A protein surface made largely of β-strands poses an awkward chemical problem, because hydrophobic side chains can lie right beside charges and exposed backbone. A binder has to cover the first without stripping water from the others for nothing in return. That was the problem facing a nanobody against an isochorismatase from Burkholderiaceae. Every complex here was modeled, and every binding outcome was a prediction rather than a measurement.

The target sequence: MNRVTPIQHSPYTVSVYPIEQEPGLWFATYMIAEYRNGAERIVANVAMRHDTHRSEARARQAARRAGEHAAARLRQQ

The starting nanobody: QLQLVESGGGLVQAGGSMRLSCAASRNIGFYALGWHRQAPGKQRELVAKIVVDITNYADSVKGRFTISRDNTKNTVYLQMNSLKVEDTAVYYCAAQRFNGPGLYWGQGTQVTVSS

This is the structural model for those sequences.
């Protein structure tokens, strides 16, 4: 019977930063960082300038989805 | 902790130009970066902000000031052209970490514009 937790699957994390281009018009950036041997490096930093939304929350959600999709592709390489 | 050190301030005649630098102690790619200023007796105000490659400026400086960064040198710049007496202030570099509460400030650099 094995109780040891498997090695962590993903070294990639996604962060988002919302930007209000003008009142009521939002987009966000996403950043993907790779953690390896206690070190952190940026592997993607993308401004989703043309994917605009009427709220901060929607812009964050769009960038979160895009960033997680991109991170999933990195994990498959 | 992120440390920020401004330089490049001083005395300049109205109509002149000046470039401020802000050296960071860590990789600035993890941060939204900006310049603020505080004139005597006034509240600190945002001058310019850069997130990734997206820039925003206060209306009072649009067309005259340019924010930029060099990630290889961990440095943020503010190019100030067509300076006016009302631009006289202490200028502060600021950095906000992505997805977190970390907000960091430099010590400030004095810019004095004489007529």

Numbering ran sequentially along each chain, not by an antibody scheme. At the outset, the binder's CDR1 lay against target Met31, Glu40 and Ile42, its CDR2 covered a patch including target Ile19, Phe27 and Ala47, and its CDR3 reached target Ser15, Tyr17, Met31 and Glu40. Each variant carried a substitution in the binder and was compared with the baseline, the best design up to that point.

## Gly29→Ser

The Gly29→Ser variant probably bound less strongly than the starting design, according to the prediction. In CDR1, the glycine had only grazed target Met31, Ile42 and Asn45, and with serine the binder could not be placed reliably. Perhaps there was little room for a side chain, or the loop needed a backbone shape that glycine adopts most easily.

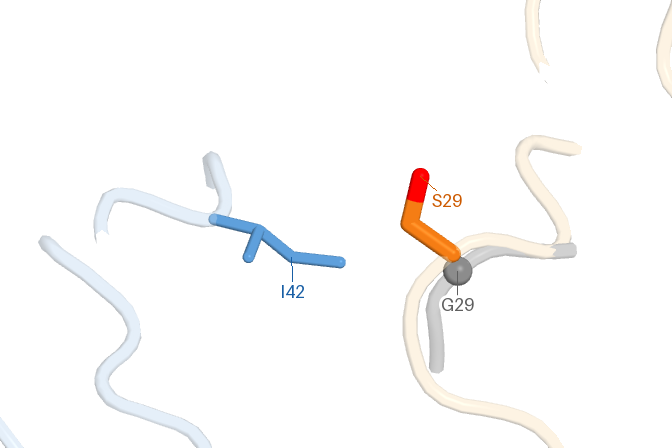
Gly29→Ser laid onto the earlier design's pose near target Ile42, with the old side chain gray, the new one orange and target residues blue. Each close-up shows one of several predicted models, with close polar atoms joined by dashes; the text counts only contacts that most of the models share.

## Gly29→Tyr

Against the baseline, Gly29→Tyr likely lost on predicted binding. An aromatic ring might have turned glycine's faint contact with target Met31 and Ile42 into proper packing, but no convincing complex emerged. With both a small and a large replacement faring worse, the loss of glycine itself seemed the likelier cause.

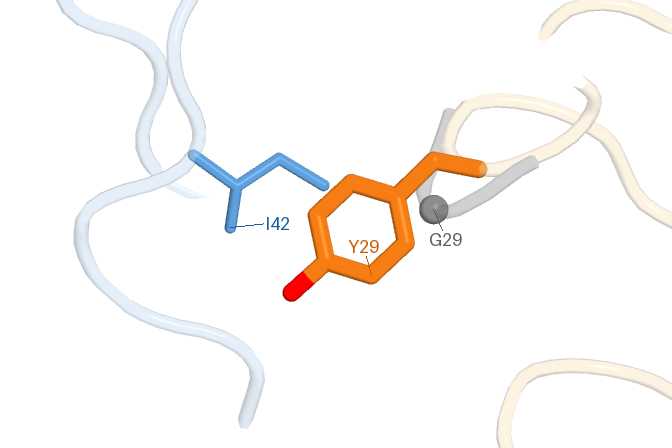
Gly29→Tyr beside target Ile42.

## Arg97→His

Arg97→His was expected to leave the nanobody less able to bind. This CDR3 arginine had formed a salt bridge with target Glu40, whereas the variant had no dependable binding geometry. Histidine is shorter and mostly uncharged at neutral pH, so it presumably lacked both the reach and the charge for that pairing.

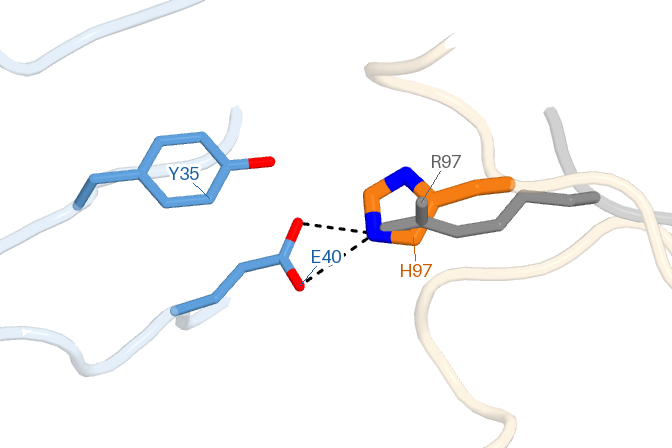
Arg97→His with target Tyr35 and Glu40.

## Phe30→Arg

With Phe30→Arg, the nanobody ended up binding worse in the model, and the starting design remained the baseline. The CDR1 ring had rested on target Met31, Glu40 and Ile42, and arginine left the binder's placement uncertain. Although arginine could in principle pair with the glutamate, its charge was probably a poor match for the neighboring methionine and isoleucine.

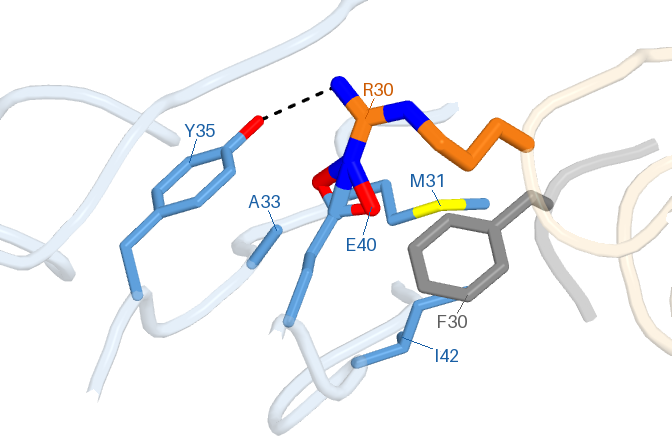
Phe30→Arg among target Met31, Glu40 and Ile42.

## Asn56→Lys

Asn56→Lys was predicted to be favorable for binding, and it entered the baseline. The CDR2 asparagine had made no consistent contact with the target, while lysine donated a hydrogen bond to the backbone of target Glu20. Its longer, flexible side chain plausibly spanned a gap that asparagine could not. Nearby, binder Asp53 gained a salt bridge with target Arg49, so the benefit may have been spread across the loop.

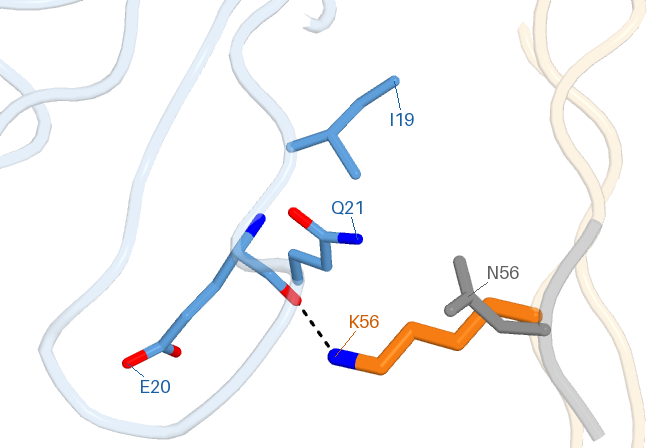
Asn56→Lys alongside target Ile19, Glu20 and Gln21.

## Phe30→Tyr

The Phe30→Tyr variant was computed to bind less strongly than the new baseline. Phenylalanine had lain against target Met31, Glu40, Arg41 and Ile42. Tyrosine kept that packing except at Arg41, and added hydrogen bonds to the target backbone at Glu40 and Arg41. The contacts alone did not explain the loss. One possibility was that the new bonds failed to repay the cost of taking the hydroxyl out of water.

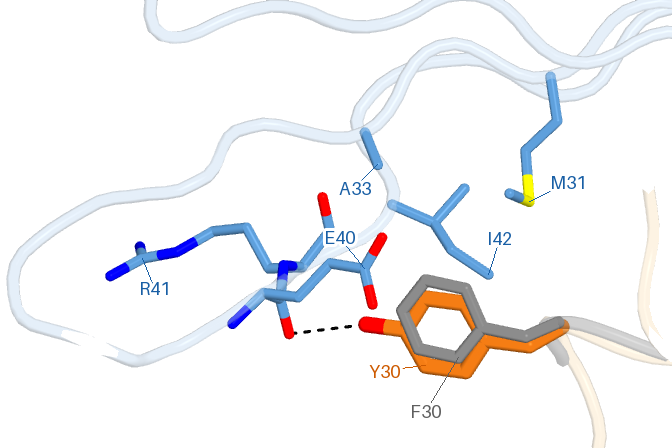
Phe30→Tyr with target Met31, Glu40, Arg41 and Ile42.

## Phe30→Val

Compared with the baseline, Phe30→Val likely lost on modeled binding. Where the ring had spanned target Met31, Glu40, Arg41 and Ile42, valine gave no trustworthy complex. Being hydrophobic was apparently not enough, since a short, branched side chain offers much less reach and surface.

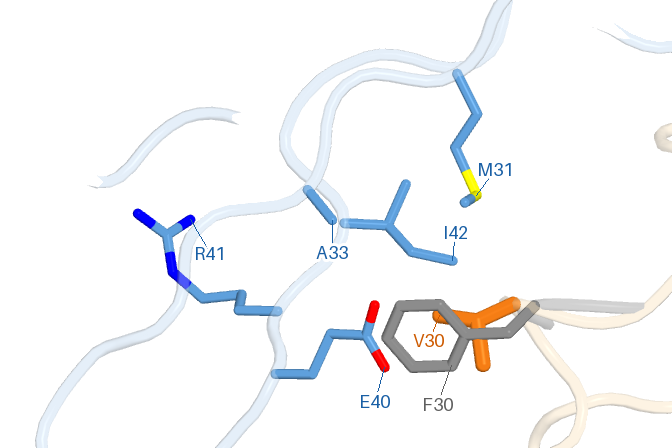
Phe30→Val near target Met31, Ala33, Glu40 and Ile42.

## Asn99→Asp

Asn99→Asp was predicted to leave the nanobody far better able to bind, and it joined Lys56 in the baseline. In CDR3, asparagine had simply rested against target Ser15. Aspartate kept that contact and formed salt bridges with target Arg60 and Arg64, on a helical stretch. It also hydrogen-bonded to the backbone of target Val16, through its own backbone as well as its side chain.

The two residues are almost the same size, so charge was the likely explanation: the arginines may have held the carboxylate where the loop could pair with the target strand. Meanwhile, binder Phe98 took over a contact with target Thr29 from binder Val52.

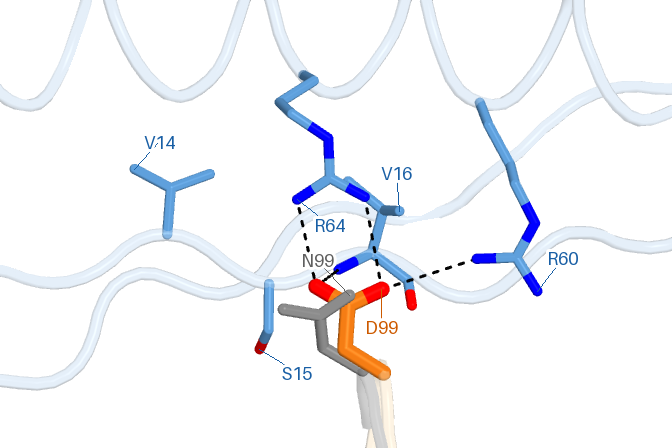
Asn99→Asp with target Ser15, Val16, Arg60 and Arg64.

## Phe30→Leu

As for Phe30→Leu, predicted binding ended up worse. Leucine still touched target Met31, Glu40 and Ile42 but no longer reached Arg41, while binder Val52 returned to target Thr29. Taken with the arginine, tyrosine and valine variants, this suggested that the patch preferred a broad, flat side chain with no polar group.

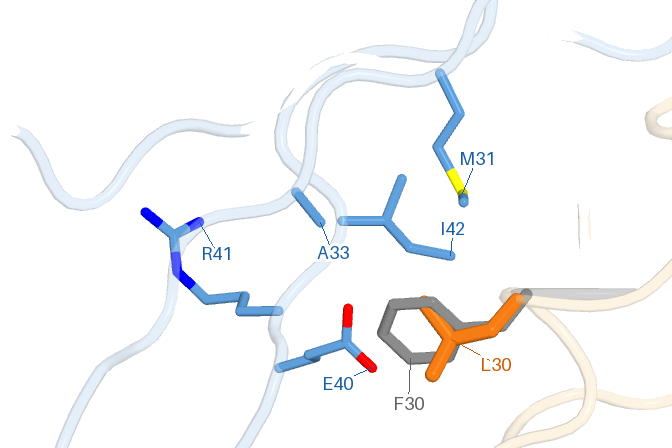
Phe30→Leu beside target Met31, Glu40, Arg41 and Ile42.

## Asp99→Gly

Asp99→Gly was computed to be unfavorable for binding. Glycine merely brushed target Ser15 and Val16, giving up the salt bridges to Arg60 and Arg64 and the hydrogen bonds to Val16. Binder Phe98 also lost touch with target Val16. Glycine can make backbone hydrogen bonds, so their disappearance suggested that the aspartate side chain had been positioning this part of the loop.

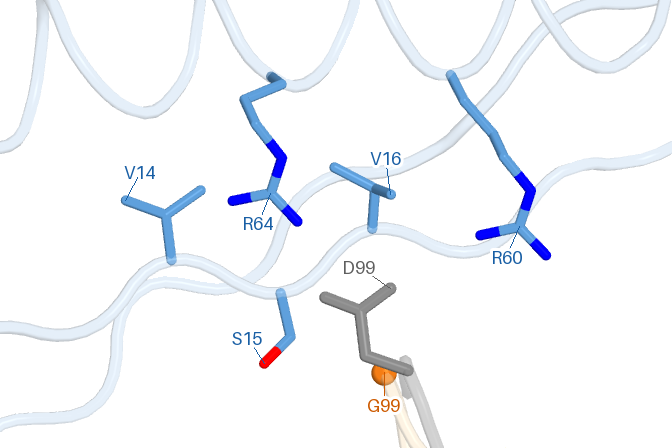
Asp99→Gly near target Ser15, Val16, Arg60 and Arg64.

## Asp99→Tyr

The Asp99→Tyr variant probably bound far less strongly, judging by the prediction. Tyrosine lay against target Ser15, Met31 and Ala33 and hydrogen-bonded to Glu40, but aspartate's links to target Val16, Arg60 and Arg64 were gone. Next door, binder Phe98 came away from target Ser15, Val16 and Thr29. The bulky ring seemed both to remove an anchor and to displace its neighbor, which could explain why it cost more than glycine.

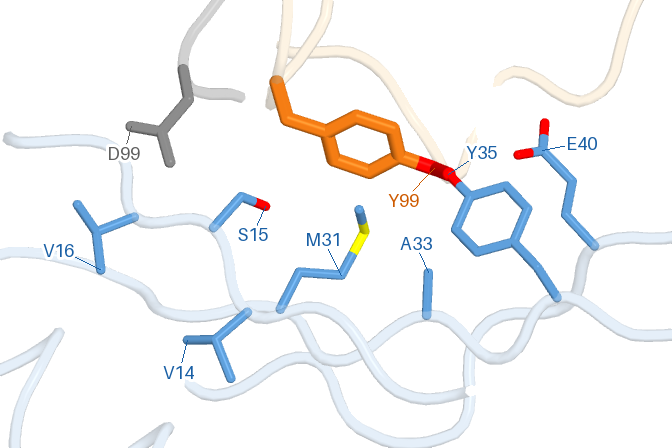
Asp99→Tyr among target Ser15, Met31, Ala33 and Glu40.

## Phe98→Leu

Against the baseline, Phe98→Leu lost heavily on predicted binding. This CDR3 phenylalanine had stretched across the target's strands, touching Ser15, Val16, Tyr17, Thr29 and Met31. With leucine, no reliable arrangement of the two proteins was found. The substitution is often considered conservative, but leucine probably could not reproduce the wide, flat face of the ring.

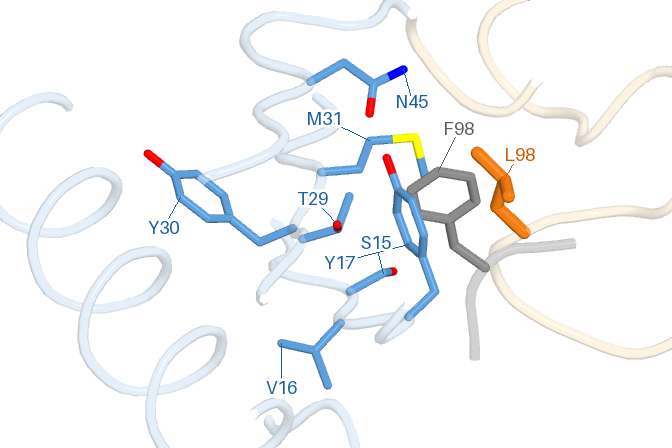
Phe98→Leu with target Ser15, Val16, Tyr17, Thr29 and Met31.

## Asp99→Phe

Asp99→Phe was expected to leave the nanobody much less able to bind. Phenylalanine had no charge to offer target Arg60 and Arg64 and no polar side chain for the Val16 backbone, and the modeled complex was too uncertain to interpret. Together with the tyrosine result, this argued that aromatic bulk was a poor exchange for a compact carboxylate.

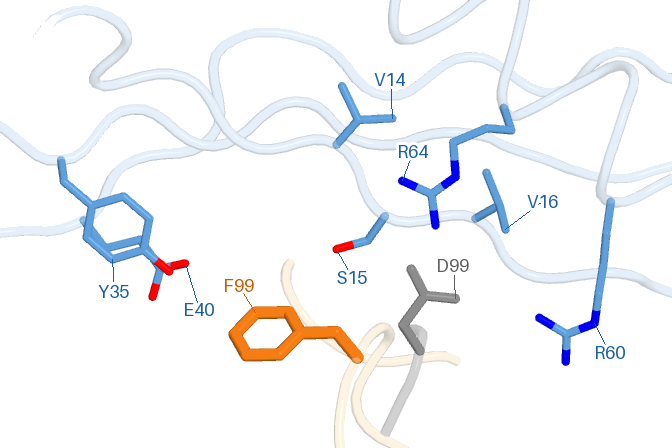
Asp99→Phe near target Val16, Glu40, Arg60 and Arg64.

## Phe98→Ile

With Phe98→Ile, the nanobody ended up binding far worse in the model. Isoleucine retained target Ser15 and Tyr17 but lost Val16, Thr29 and Met31. The disturbance spread along CDR3, as binder Gln96 lost its hydrogen bond to target Tyr17 and binder Asp99 lost its hydrogen bonds to target Val16. The ring may therefore have helped to align its neighbors as well as to cover the strands.

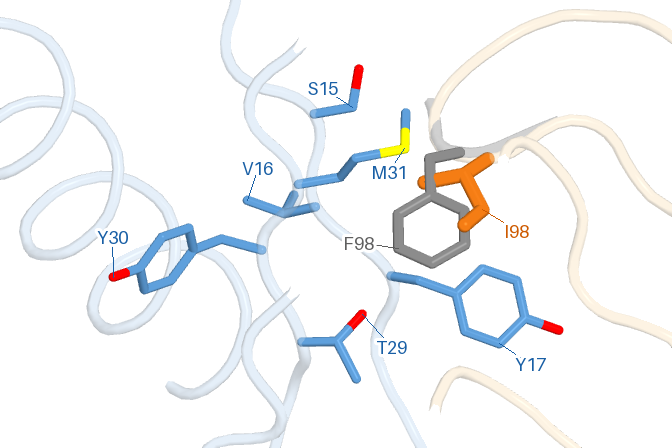
Phe98→Ile beside target Ser15, Val16, Tyr17, Thr29 and Met31.

## Phe98→Thr

Phe98→Thr was predicted to be strongly unfavorable for binding. Threonine hydrogen-bonded to target Ser15 and touched Tyr17, but gave up the ring's other contacts. Binder Val51 and Val52 settled onto target Thr29, and binder Asp99 onto target Val16, without making up the difference. Here the neighboring hydrogen bonds survived, so lost aromatic coverage was the simplest explanation common to leucine, isoleucine and threonine.

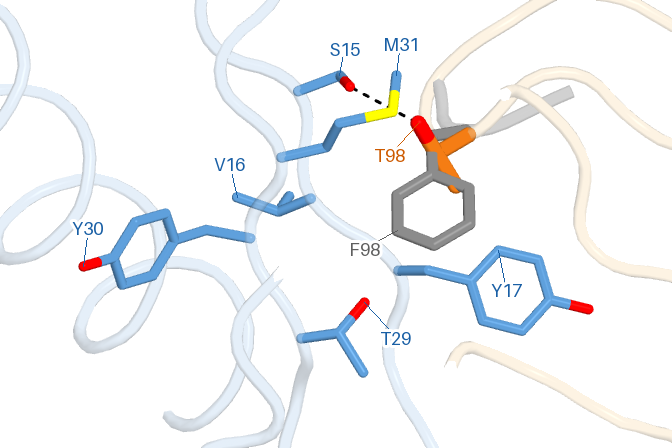
Phe98→Thr with target Ser15, Tyr17, Thr29 and Met31.

## Gly29→Leu

The Gly29→Leu variant was computed to bind far less strongly. Leucine made a definite contact with target Ile42, which glycine had only skimmed, and binder Phe30 gained target Ala33. Those contacts did not account for the result. As with serine and tyrosine, adding a side chain may have crowded or strained CDR1.

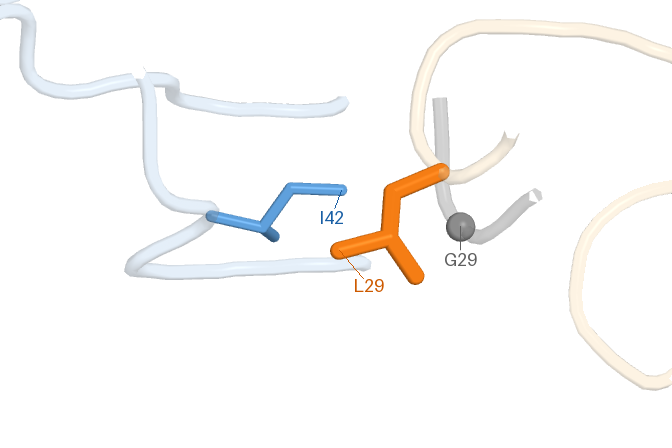
Gly29→Leu next to target Ile42.

## Asp53→Phe

Against the baseline, Asp53→Phe likely won on predicted binding, and it was kept. This CDR2 position traded its salt bridge with target Arg49 for packing against target Ala47 and Arg49. An exposed salt bridge competes with water and can be worth little, whereas a ring can cover both an alanine methyl and part of an arginine side chain.

Elsewhere, the backbone of binder Gly29 gained a hydrogen bond to target Asn45, and binder Lys49 hydrogen-bonded to target Tyr17 and touched target Ile19. Some of the gain may thus have come from a better overall fit.

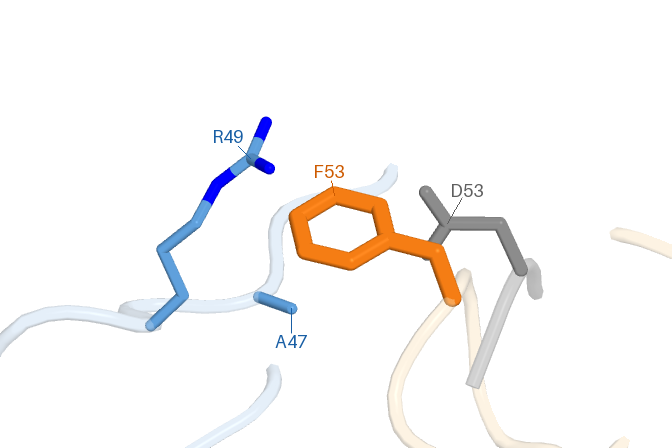
Asp53→Phe with target Ala47 and Arg49.

## The resulting design and its interface

The best design overall carried Asp53→Phe + Asn56→Lys + Asn99→Asp. It had a confidently modeled interface and was predicted to bind far better than the starting nanobody.

Its sequence: QLQLVESGGGLVQAGGSMRLSCAASRNIGFYALGWHRQAPGKQRELVAKIVVFITKYADSVKGRFTISRDNTKNTVYLQMNSLKVEDTAVYYCAAQRFDGPGLYWGQGTQVTVSS

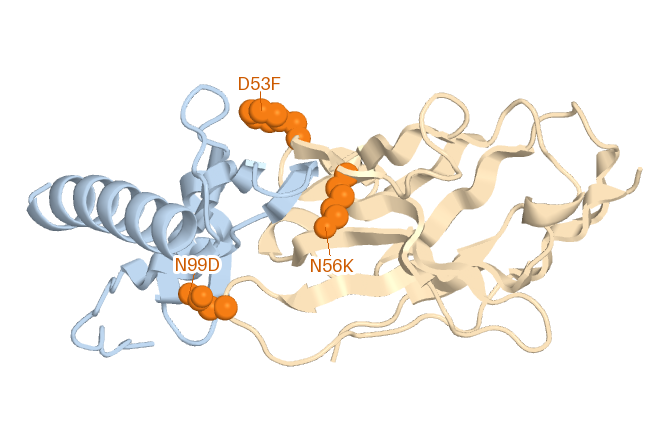
The whole final complex, with the target pale blue, the binder pale orange and the side chains that differ from the start as orange spheres.

So what did this target want from a binder? In CDR3, the predictions favored phenylalanine at 98, spread over the strands around target Tyr17 and Met31, with a complementary charge on either side: arginine at 97 for target Glu40, and aspartate at 99 for target Arg60, Arg64 and the Val16 backbone. In CDR1, they favored glycine at 29 and a plain phenyl ring at 30, against target Met31 and Ile42. In CDR2, they favored phenylalanine at 53 over target Ala47 and Arg49, and a long hydrogen-bond donor, lysine, at 56. Binder Val51, Val52 and Ile54 supplied further hydrophobic packing, though they were never varied.

The largest predicted penalties came from replacing the ring at 98, putting a ring at 99, or putting leucine at 29. The predictions also disfavored histidine at 97, glycine at 99 and every other replacement tried at 29 or 30. Several of those variants made new contacts and still fell behind, so on this surface a new contact had to be weighed against the packing, charge pairing and loop shape it might displace.